Scientist: The target is N-acylglucosamine 2-epimerase from Bacteroidota: MNFTEDWKLVTNRDSAKDVIYQRRFIDHISFGHDVETAFLLLEASHALGIEQDTLTLKVARKLVDHSLANGFDNETGGFYGEGYYFPDADTITILEKDAQWWVQAEGLNALLLMAKIFPEEPNYLHNFQKIWKYIDTNLIDKEYGDWYFHGLNHHPEAKTAPKSSIWKANYHNGRALMNCIRLLRDESEVANHFRELSDSINQKPE

The starting antibody Fv, numbered sequentially along each chain, is: VH: QVQLVQSGAEVKKPGSSVKVSCKASGGSLRKYQNSWVRQAPGQGLEWMGSIFLLLRKLNYAQKFQGRVTITADESTSTAYMELSSLRSEDTAVYYCARMTLLAEEHWGQGTLVTVSS VL: DIQMTQSPSSVSASVGDRVTITCRASQGINYALNWYQQKPGKAPKLLIYAANSLQSGVPSRFSGSGSGTDFTLTISSLQPEDFATYYCQQDYGYPTFGQGTKVEIK

This is the structural model for those sequences.
């Protein structure tokens, strides 16, 4: 157990940067990048023509499941930004519970994709619905139809901050939401391919 | 606004089948989880099964497995529930319900099915 | 199947009272718990989904809490239109309903 005295002396809990700088950690997790990576791995596997890529499907599912288990706020809905594994902690540590816009867009996409591939698992659809409620309540600018950078529940000042075409400049929102539209229209070849693979695994003898 | 209209009340003999319809006033059934729930007189609610075309999901309650068939016709925006080998204890009001991915929910008015000699 | 047990089976209350209904699942269901209101001769109406998410158009006097196996529906100040039967329903597995709780005047 390596809980240092420097961490206790510095950690008045004012800033995640201060804690990260003062503490040693085993691993750093970006939940937004992890759920994005789950989607991109499946997309790349399909684009490469890999026919029976059960390993990539399993890895993608684990990335989403780990993010749901460790990086999702079940009370308000939505993924946290980052988590840390420290040597003196038994579980992942969330230093800031800020729900950043791009993380939620990637979360919507990943959860809807997983719900289509694994429809027997209710958690993907249930958490998709919770994220959507969070976005509708805390991130969407109803007046101009754009997203705030941070949720208004944590950063009410974001309501008056410049939003300046964040959609046009931000790769995550544009790509993630376009893929959600494809999933809703049943036009995702990636989802259909991996659904067929998932179904074939479940029906194999042994 | 979507409205769900169910077929009218039916009286059936034991051993026969009933097919209840649930028509939406437009739009696609594909994006909705279409569920069937029944309620016997003076009793609670009992889920029978659901069809969710977008997720290619069709599930039946174990109690009704083998007697219930749920189908959907996208061209008419109509879901169907057929219950076979009817018994007197199948006397109930049969509801259709549908829920969007955003948790919006609509119910039909209910269809009374009476099973008696 | 996951069995849902509601308590109490009925409650007699006055307008303005705080009413609490509990629901227990036979196994863990995370947050996959819905609450419905049903009036005689009418279809059920969804009040709360995912344990604590209030359905659009439902008054804020309704709230839900809990996770895992123990859940609570609360009506903070009972109104005349709230006299009805309330059901919990899990959708962690194949949906099952509690047996219902009738909320009556007095």
């Amino acid at each position: 157990m390596n809980f240092t005295e420097d961490w206790k002396l510095v950690t008045n809990r004012d800033s995640a940067k201060d804690v990260i700088y003062q503490r040693r950690f085993i691993d750093h997790i970006s939940f937004g990048h992890d759920v994005e990576t789950a989607f991109l791995l499946l997309e790349a596997s399909h684009a490469l023509g890999i026919e029976q890529d059960t390993l990539t499907l399993k890895v993608a599912r684990k990335l989403v499941d780990h993010s749901l288990a460790n990086g999702f706020d079940n009370e308000t809905g939505g993924f946290y930004g980052e988590g840390y594994y420290f040597p003196d902690a038994d579980t992942i540590t969330i230093l800031e519970k800020d729900a950043q816009w791009w993380v939620q867009a990637e979360g919507l996409n990943a959860l809807l994709l997983m719900a289509k591939i694994f429809p027997e698992e209710p958690n993907y659809l249930h958490n998709f619905q919770k994220i959507w409620k969070y976005i509708d309540t805390n991130l969407i600018d109803k007046e101009y139809g754009d997203w705030y950078f941070h949720g208004l529940n944590h950063h009410p000042e974001a309501k008056t901050a410049p939003k300046s075409s964040i959609w046009k400049a931000n790769y995550h929102n544009g790509r993630a939401l376009m893929n959600c539209i494809r999933l809703l229209r049943d036009e995702s070849e990636v989802a259909n391919h991996f659904r067929e693979l998932s179904d074939s695994i479940n029906q194999k003898p042994e | 606004q979507v409205q769900l209209v169910q077929s009218g009340a039916e009286v059936k003999k034991p051993g026969s089948s009933v097919k209840v319809s649930c028509k939406a006033s437009g739009g696609s059934l594909r994006k909705y989880q279409n569920s069937w729930v029944r309620q016997a007189p003076g009793q609670g609610l009992e889920w029978m099964g659901s069809i969710f075309l977008l997720l290619r999901k069709l599930n039946y309650a174990q109690k009704f497995q083998g007697r219930v068939t749920i189908t959907a016709d996208e061209s008419t925006s109509t879901a169907y529930m057929e219950l076979s080998s009817l018994r007197s204890e199948d006397t109930a009001v049969y509801y259709c319900a549908r829920m969007t991915l955003l948790a919006e929910e609509h119910w039909g008015q209910g269809t009374l099915v009476t099973v008696s000699s | 199947d996951i069995q849902m047990t509601q308590s109490p089976s009925s409650v007699s209350a006055s307008v303005g009272d705080r009413v609490t209904i509990t629901c227990r699942a036979s196994q863990g269901i995370n947050y996959a718990l819905n609450w419905y209101q049903q009036k005689p001769g009418k279809a059920p109406k969804l009040l709360i989904y995912a344990a604590n998410s209030l359905q659009s158009g439902v008054p804020s006097r309704f709230s839900g809490s809990g996770s895992g196996t123990d859940f609570t529906l609360t009506i903070s100040s009972l109104q005349p239109e709230d006299f009805a039967t309330y059901y919990c329903q899990q959708d962690y597995g194949y949906p099952t309903f509690g047996q219902g709780t009738k909320v009556e005047i007095k």

Colleague: All structures and binding effects here are computed predictions, not experimental measurements.

Scientist: True or false: relative to the starting sequence, heavy Thr100→Ala with heavy Leu102→Gly would favor binding.

Colleague: False; the pair is predicted to disfavor binding strongly. In CDR-H3, heavy Thr100 only grazes target Gln129, while heavy Leu102 rests against target Trp132. The candidate has no reliable bound structure. Glycine removes a hydrophobic side chain and loosens the backbone, a plausible cause, though the alanine may contribute.

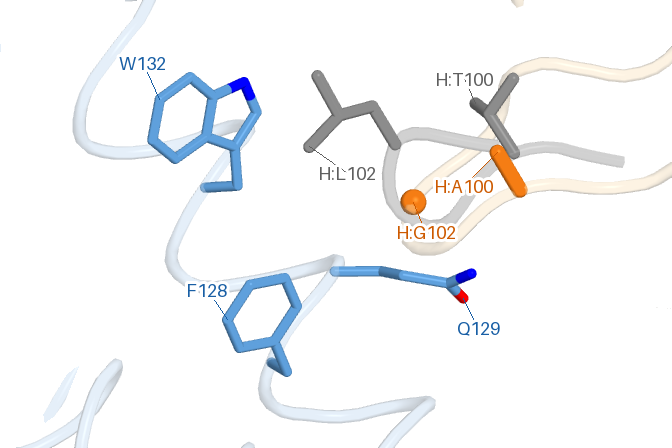
Heavy Thr100→Ala and Leu102→Gly are overlaid on the parent pose, with old side chains gray, new ones orange, and target Phe128, Gln129 and Trp132 blue. In every panel, a dashed line is a polar contact in that particular model; a bond that most other predictions lack is treated as absent in the text.

Scientist: True or false: the candidate with heavy Leu55→Tyr and heavy Lys57→Leu binds less tightly than the parent sequence.

Colleague: True, it is predicted to bind far less tightly. In CDR-H2, heavy Leu55 lies against target Lys116 and makes a backbone hydrogen bond to target Arg195, while heavy Lys57 hydrogen-bonds to the backbone of target Pro119. The candidate cannot be placed with confidence. Tyrosine may crowd its neighbors, and leucine lacks lysine's side-chain donor.

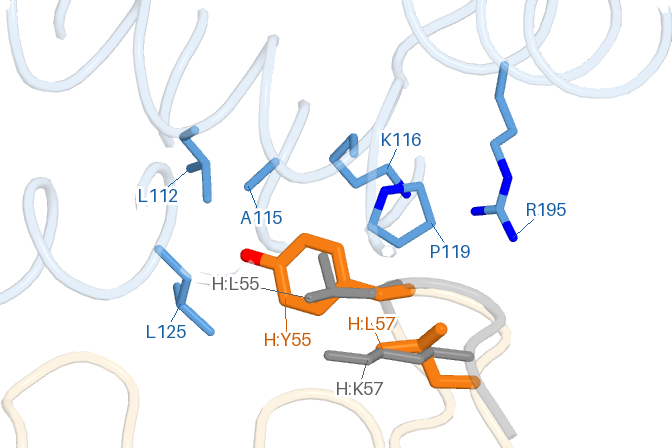
Heavy Leu55→Tyr and Lys57→Leu appear with target Lys116, Pro119 and Arg195.

Scientist: Does the light Asp91→Leu candidate bind less well than the parent sequence?

Colleague: Yes, much less well in the prediction. Light Asp91, in CDR-L3, hydrogen-bonds to target His126. Leucine is similar in shape but its side chain cannot make that bond, which may be why no dependable complex emerges.

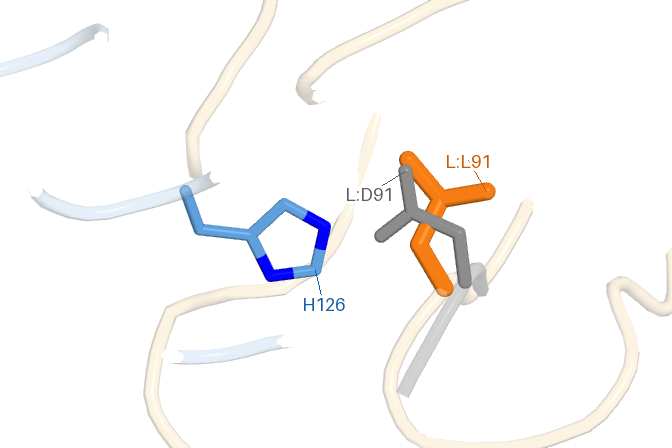
Light Asp91→Leu is overlaid on the parent pose beside target His126.

Scientist: True or false: heavy Ala103→Asn with light Tyr31→Ser would favor binding.

Colleague: False; together they are expected to disfavor it. Heavy Ala103, in CDR-H3, hardly reaches target Gln129, whereas asparagine packs against it and adds a hydrogen bond. In CDR-L1, however, light Tyr31 leans on target Asn74, and the smaller serine keeps no steady contact. Losing the ring may outweigh the new bond.

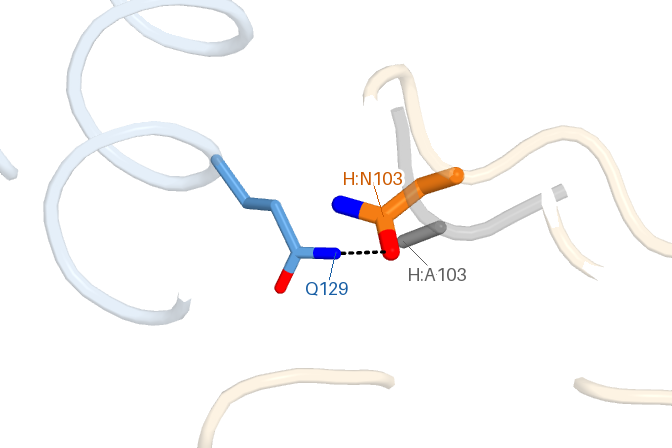
Heavy Ala103→Asn is shown with target Gln129.

Scientist: True or false: the heavy Lys57→Tyr candidate binds less tightly than the parent sequence.

Colleague: True, modelled binding is far weaker, with no trustworthy placement. Lysine's flexible chain and terminal amine suit the hydrogen bond to the backbone of target Pro119. Tyrosine can donate a hydrogen bond too, but its rigid ring may put the hydroxyl in an unsuitable spot.

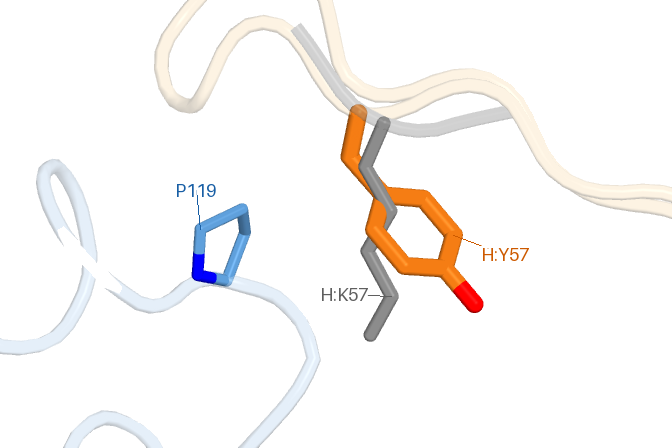
Heavy Lys57→Tyr is shown beside target Pro119.

Scientist: Does the light Ser53→Lys candidate bind less well than the parent sequence?

Colleague: Yes, it is predicted to bind far less well. Light Ser53, in CDR-L2, sits against target Lys133, with target Lys130 nearby. The candidate's position is uncertain, but a long, positive side chain could bring both crowding and repulsion beside those lysines.

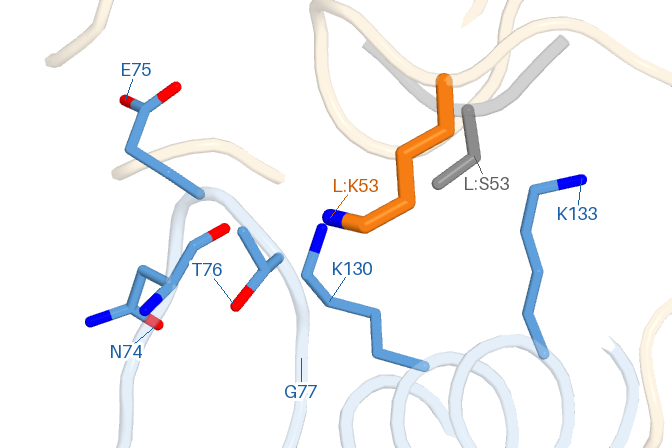
Light Ser53→Lys is overlaid on the parent pose near target Glu75, Lys130 and Lys133.

Scientist: True or false: heavy Leu54→Asn with light Leu54→Ile would favor binding.

Colleague: False; computed binding weakens. Heavy Leu54, in CDR-H2, touches target Leu184 and makes a backbone hydrogen bond to target Lys116. Asparagine keeps that bond, adds hydrogen bonds to target Lys116 and the target Leu184 backbone, and packs against target Asp186 instead. Heavy Leu102 also gains contact with target Phe128.

Meanwhile, light Leu54 in CDR-L2 has a backbone hydrogen bond to target Lys133, and isoleucine holds no lasting contact. The new polar bonds may not repay that loss and the lost hydrophobic packing, but the two replacements cannot be judged separately.

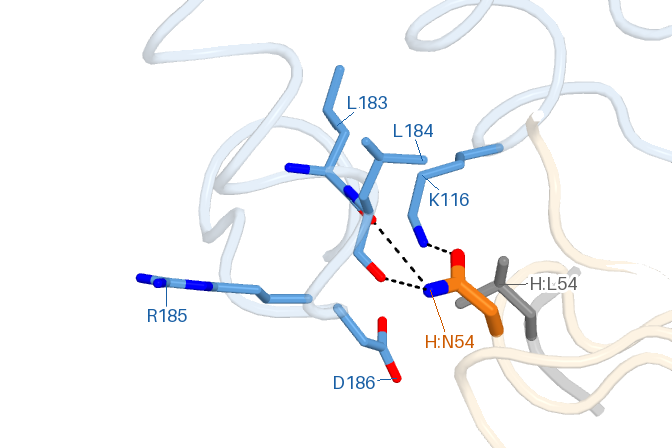
Heavy Leu54→Asn appears with target Lys116, Leu184 and Asp186.

Scientist: True or false: the candidate with heavy Lys57→Tyr and light Asp91→Glu binds less tightly than the parent sequence.

Colleague: True, far less tightly by prediction, and without a convincing bound arrangement. The original residues hydrogen-bond to target Pro119 and His126, respectively. Glutamate keeps the charge on a longer side chain, but the tyrosine is already very damaging alone, so this says little about glutamate.

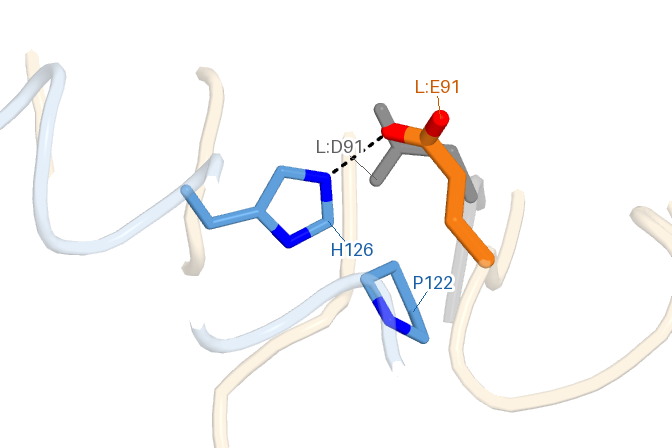
Light Asp91→Glu is shown with target Pro122 and His126.

Scientist: Does the candidate with heavy Leu55→Phe and heavy Leu101→Gly bind less well than the parent sequence?

Colleague: Yes, predicted binding falls sharply. Heavy Leu55 normally meets target Lys116 and Arg195, and heavy Leu101, in CDR-H3, makes a backbone hydrogen bond to target Gln129. The new contacts cannot be assigned reliably. Phenylalanine may fit poorly, and glycine may leave CDR-H3 too mobile.

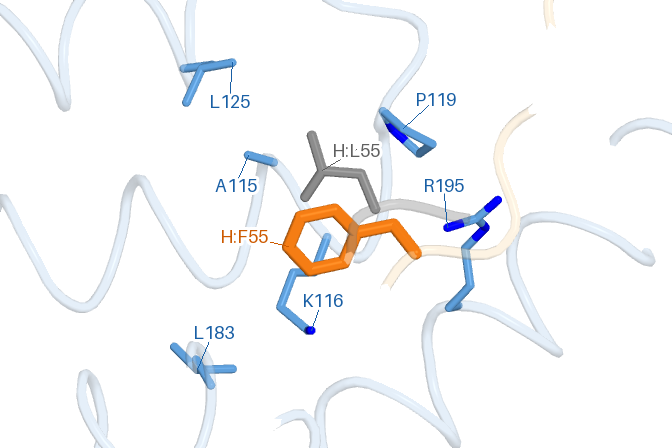
Heavy Leu55→Phe is overlaid on the parent pose near target Ala115, Lys116 and Arg195.

Scientist: True or false: heavy Leu55→Gly with heavy Arg56→His would favor binding.

Colleague: False; they are predicted to disfavor it greatly, leaving no well-defined complex. Both CDR-H2 residues make backbone hydrogen bonds to target Arg195. Such bonds depend on loop shape, which these replacements might disturb, and glycine also removes the side chain that meets target Lys116.

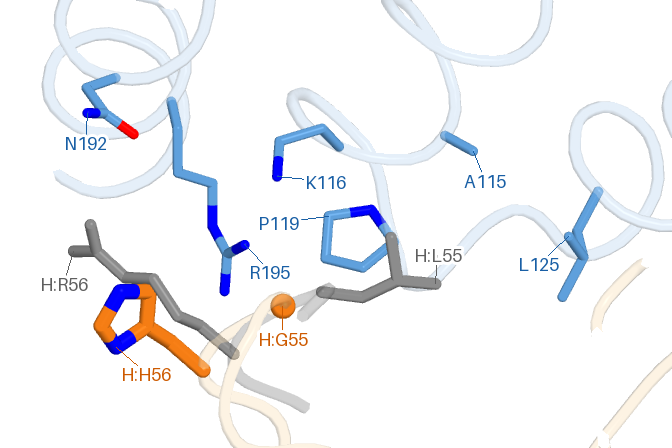
Heavy Leu55→Gly and Arg56→His are overlaid on the parent pose near target Lys116, Asn192 and Arg195.

Scientist: True or false: the candidate with light Asn52→Gly and light Asp91→Val binds less tightly than the parent sequence.

Colleague: True, it is expected to bind much less tightly, and its placement is unresolved. Light Asn52, in CDR-L2, hydrogen-bonds to target Lys130, as light Asp91 does to target His126. Neither replacement offers a polar side chain, so either loss could matter.

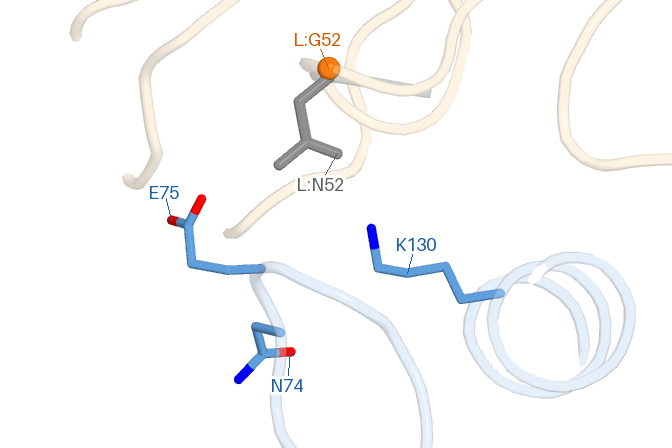
Light Asn52→Gly is overlaid on the parent pose near target Asn74, Glu75 and Lys130.

Scientist: Does the heavy Leu101→Thr candidate bind less well than the parent sequence?

Colleague: Yes, far less well as modelled, with no reliable pose. Heavy Leu101 bonds to target Gln129 through its backbone, but its surroundings include the hydrophobic target residues Leu125, Phe128 and Leu184. Threonine's hydroxyl may be costly to bury there.

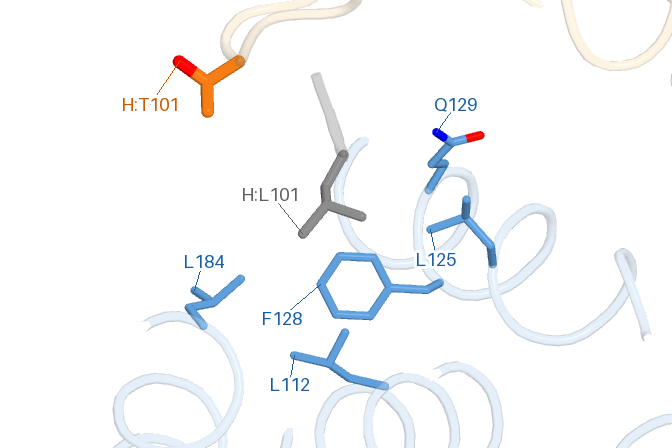
Heavy Leu101→Thr is overlaid on the parent pose among target Leu125, Phe128, Gln129 and Leu184.

Scientist: True or false: relative to the parent sequence, heavy Leu101→Val would favor binding.

Colleague: True, predicted binding improves, and this candidate becomes the parent sequence. Valine keeps the backbone hydrogen bond to target Gln129 and gains packing against target Leu125, Phe128 and Leu184. It has nearly threonine's shape, with a methyl in place of the hydroxyl, which suggests that this patch rewards a compact side chain provided it is nonpolar.

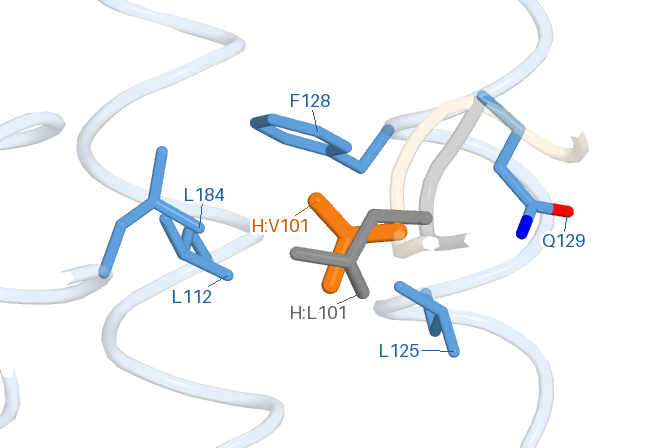
Heavy Leu101→Val appears among target Leu125, Phe128, Gln129 and Leu184.

Scientist: True or false: the heavy Leu102→Ser candidate binds less tightly than this new parent sequence.

Colleague: True, computed binding is far weaker. In this parent, heavy Leu102 lies against target Phe128 and Trp132, while the candidate has no dependable placement. Small, polar serine probably cannot cover those rings, which also fits the earlier result involving glycine here.

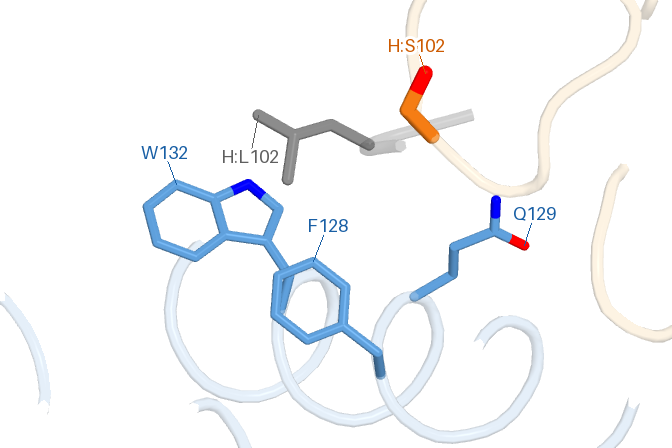
Heavy Leu102→Ser is overlaid on the parent pose beside target Phe128, Gln129 and Trp132.

Scientist: Does the candidate with heavy Lys31→Leu and heavy Thr100→Ser bind less well than the parent sequence?

Colleague: No, it is predicted to bind better, and both replacements are kept. In CDR-H1, heavy Lys31 only brushes target Leu184, whereas leucine packs against it. Heavy Ser100 makes a backbone hydrogen bond to target Gln129, which threonine scarcely reaches. Heavy Phe52 also gains contact with target Leu125, while heavy Val101 loses its contact with target Phe128. Leucine plausibly suits its nonpolar neighbor, and serine may let the loop settle closer, but neither can be credited alone.

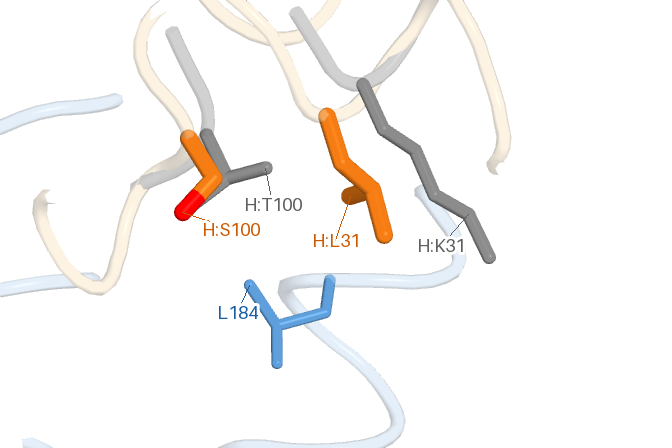
Heavy Lys31→Leu and Thr100→Ser are shown with target Leu184.

Scientist: Which design is best overall?

Colleague: The predictions favor the one carrying heavy Lys31→Leu, Thr100→Ser and Leu101→Val, which outranks the start and has a confidently modelled interface: VH: QVQLVQSGAEVKKPGSSVKVSCKASGGSLRLYQNSWVRQAPGQGLEWMGSIFLLLRKLNYAQKFQGRVTITADESTSTAYMELSSLRSEDTAVYYCARMSVLAEEHWGQGTLVTVSS VL: DIQMTQSPSSVSASVGDRVTITCRASQGINYALNWYQQKPGKAPKLLIYAANSLQSGVPSRFSGSGSGTDFTLTISSLQPEDFATYYCQQDYGYPTFGQGTKVEIK

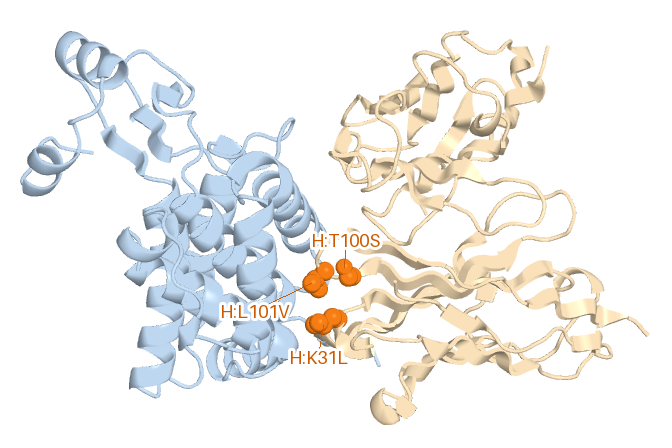
The whole final complex shows the target in pale blue and the binder in pale orange, with side chains that differ from the start as orange spheres.

Scientist: What does this target want from a binder?

Colleague: The predictions favor nonpolar side chains against its hydrophobic helical surface: compact heavy Val101 on target Leu125 and Leu184, heavy Leu102 on target Trp132, heavy Phe52 on target Leu125, and heavy Leu31 and Leu54 on target Leu184. Backbone hydrogen bonds tie CDR-H3 to target Gln129 and CDR-H2 to target Lys116 and Arg195.

Around that patch, they favor keeping polar partners, most clearly heavy Lys57 for the target Pro119 backbone and light Asp91 for target His126. The final model also has salt bridges from heavy Arg30 and Arg56 to target Asp186, light Asn52 bonded to target Glu75 and Lys130, and light Tyr31 against target Asn74.

They argue against small polar residues at heavy 101 or 102, tyrosine at heavy 57, lysine at light 53 and leucine at light 91. Glycine in the contacting loops and aromatic rings at heavy 55 also fare poorly, though they appear only alongside other replacements. Extra hydrogen bonds do not ensure better predicted binding when existing contacts are given up.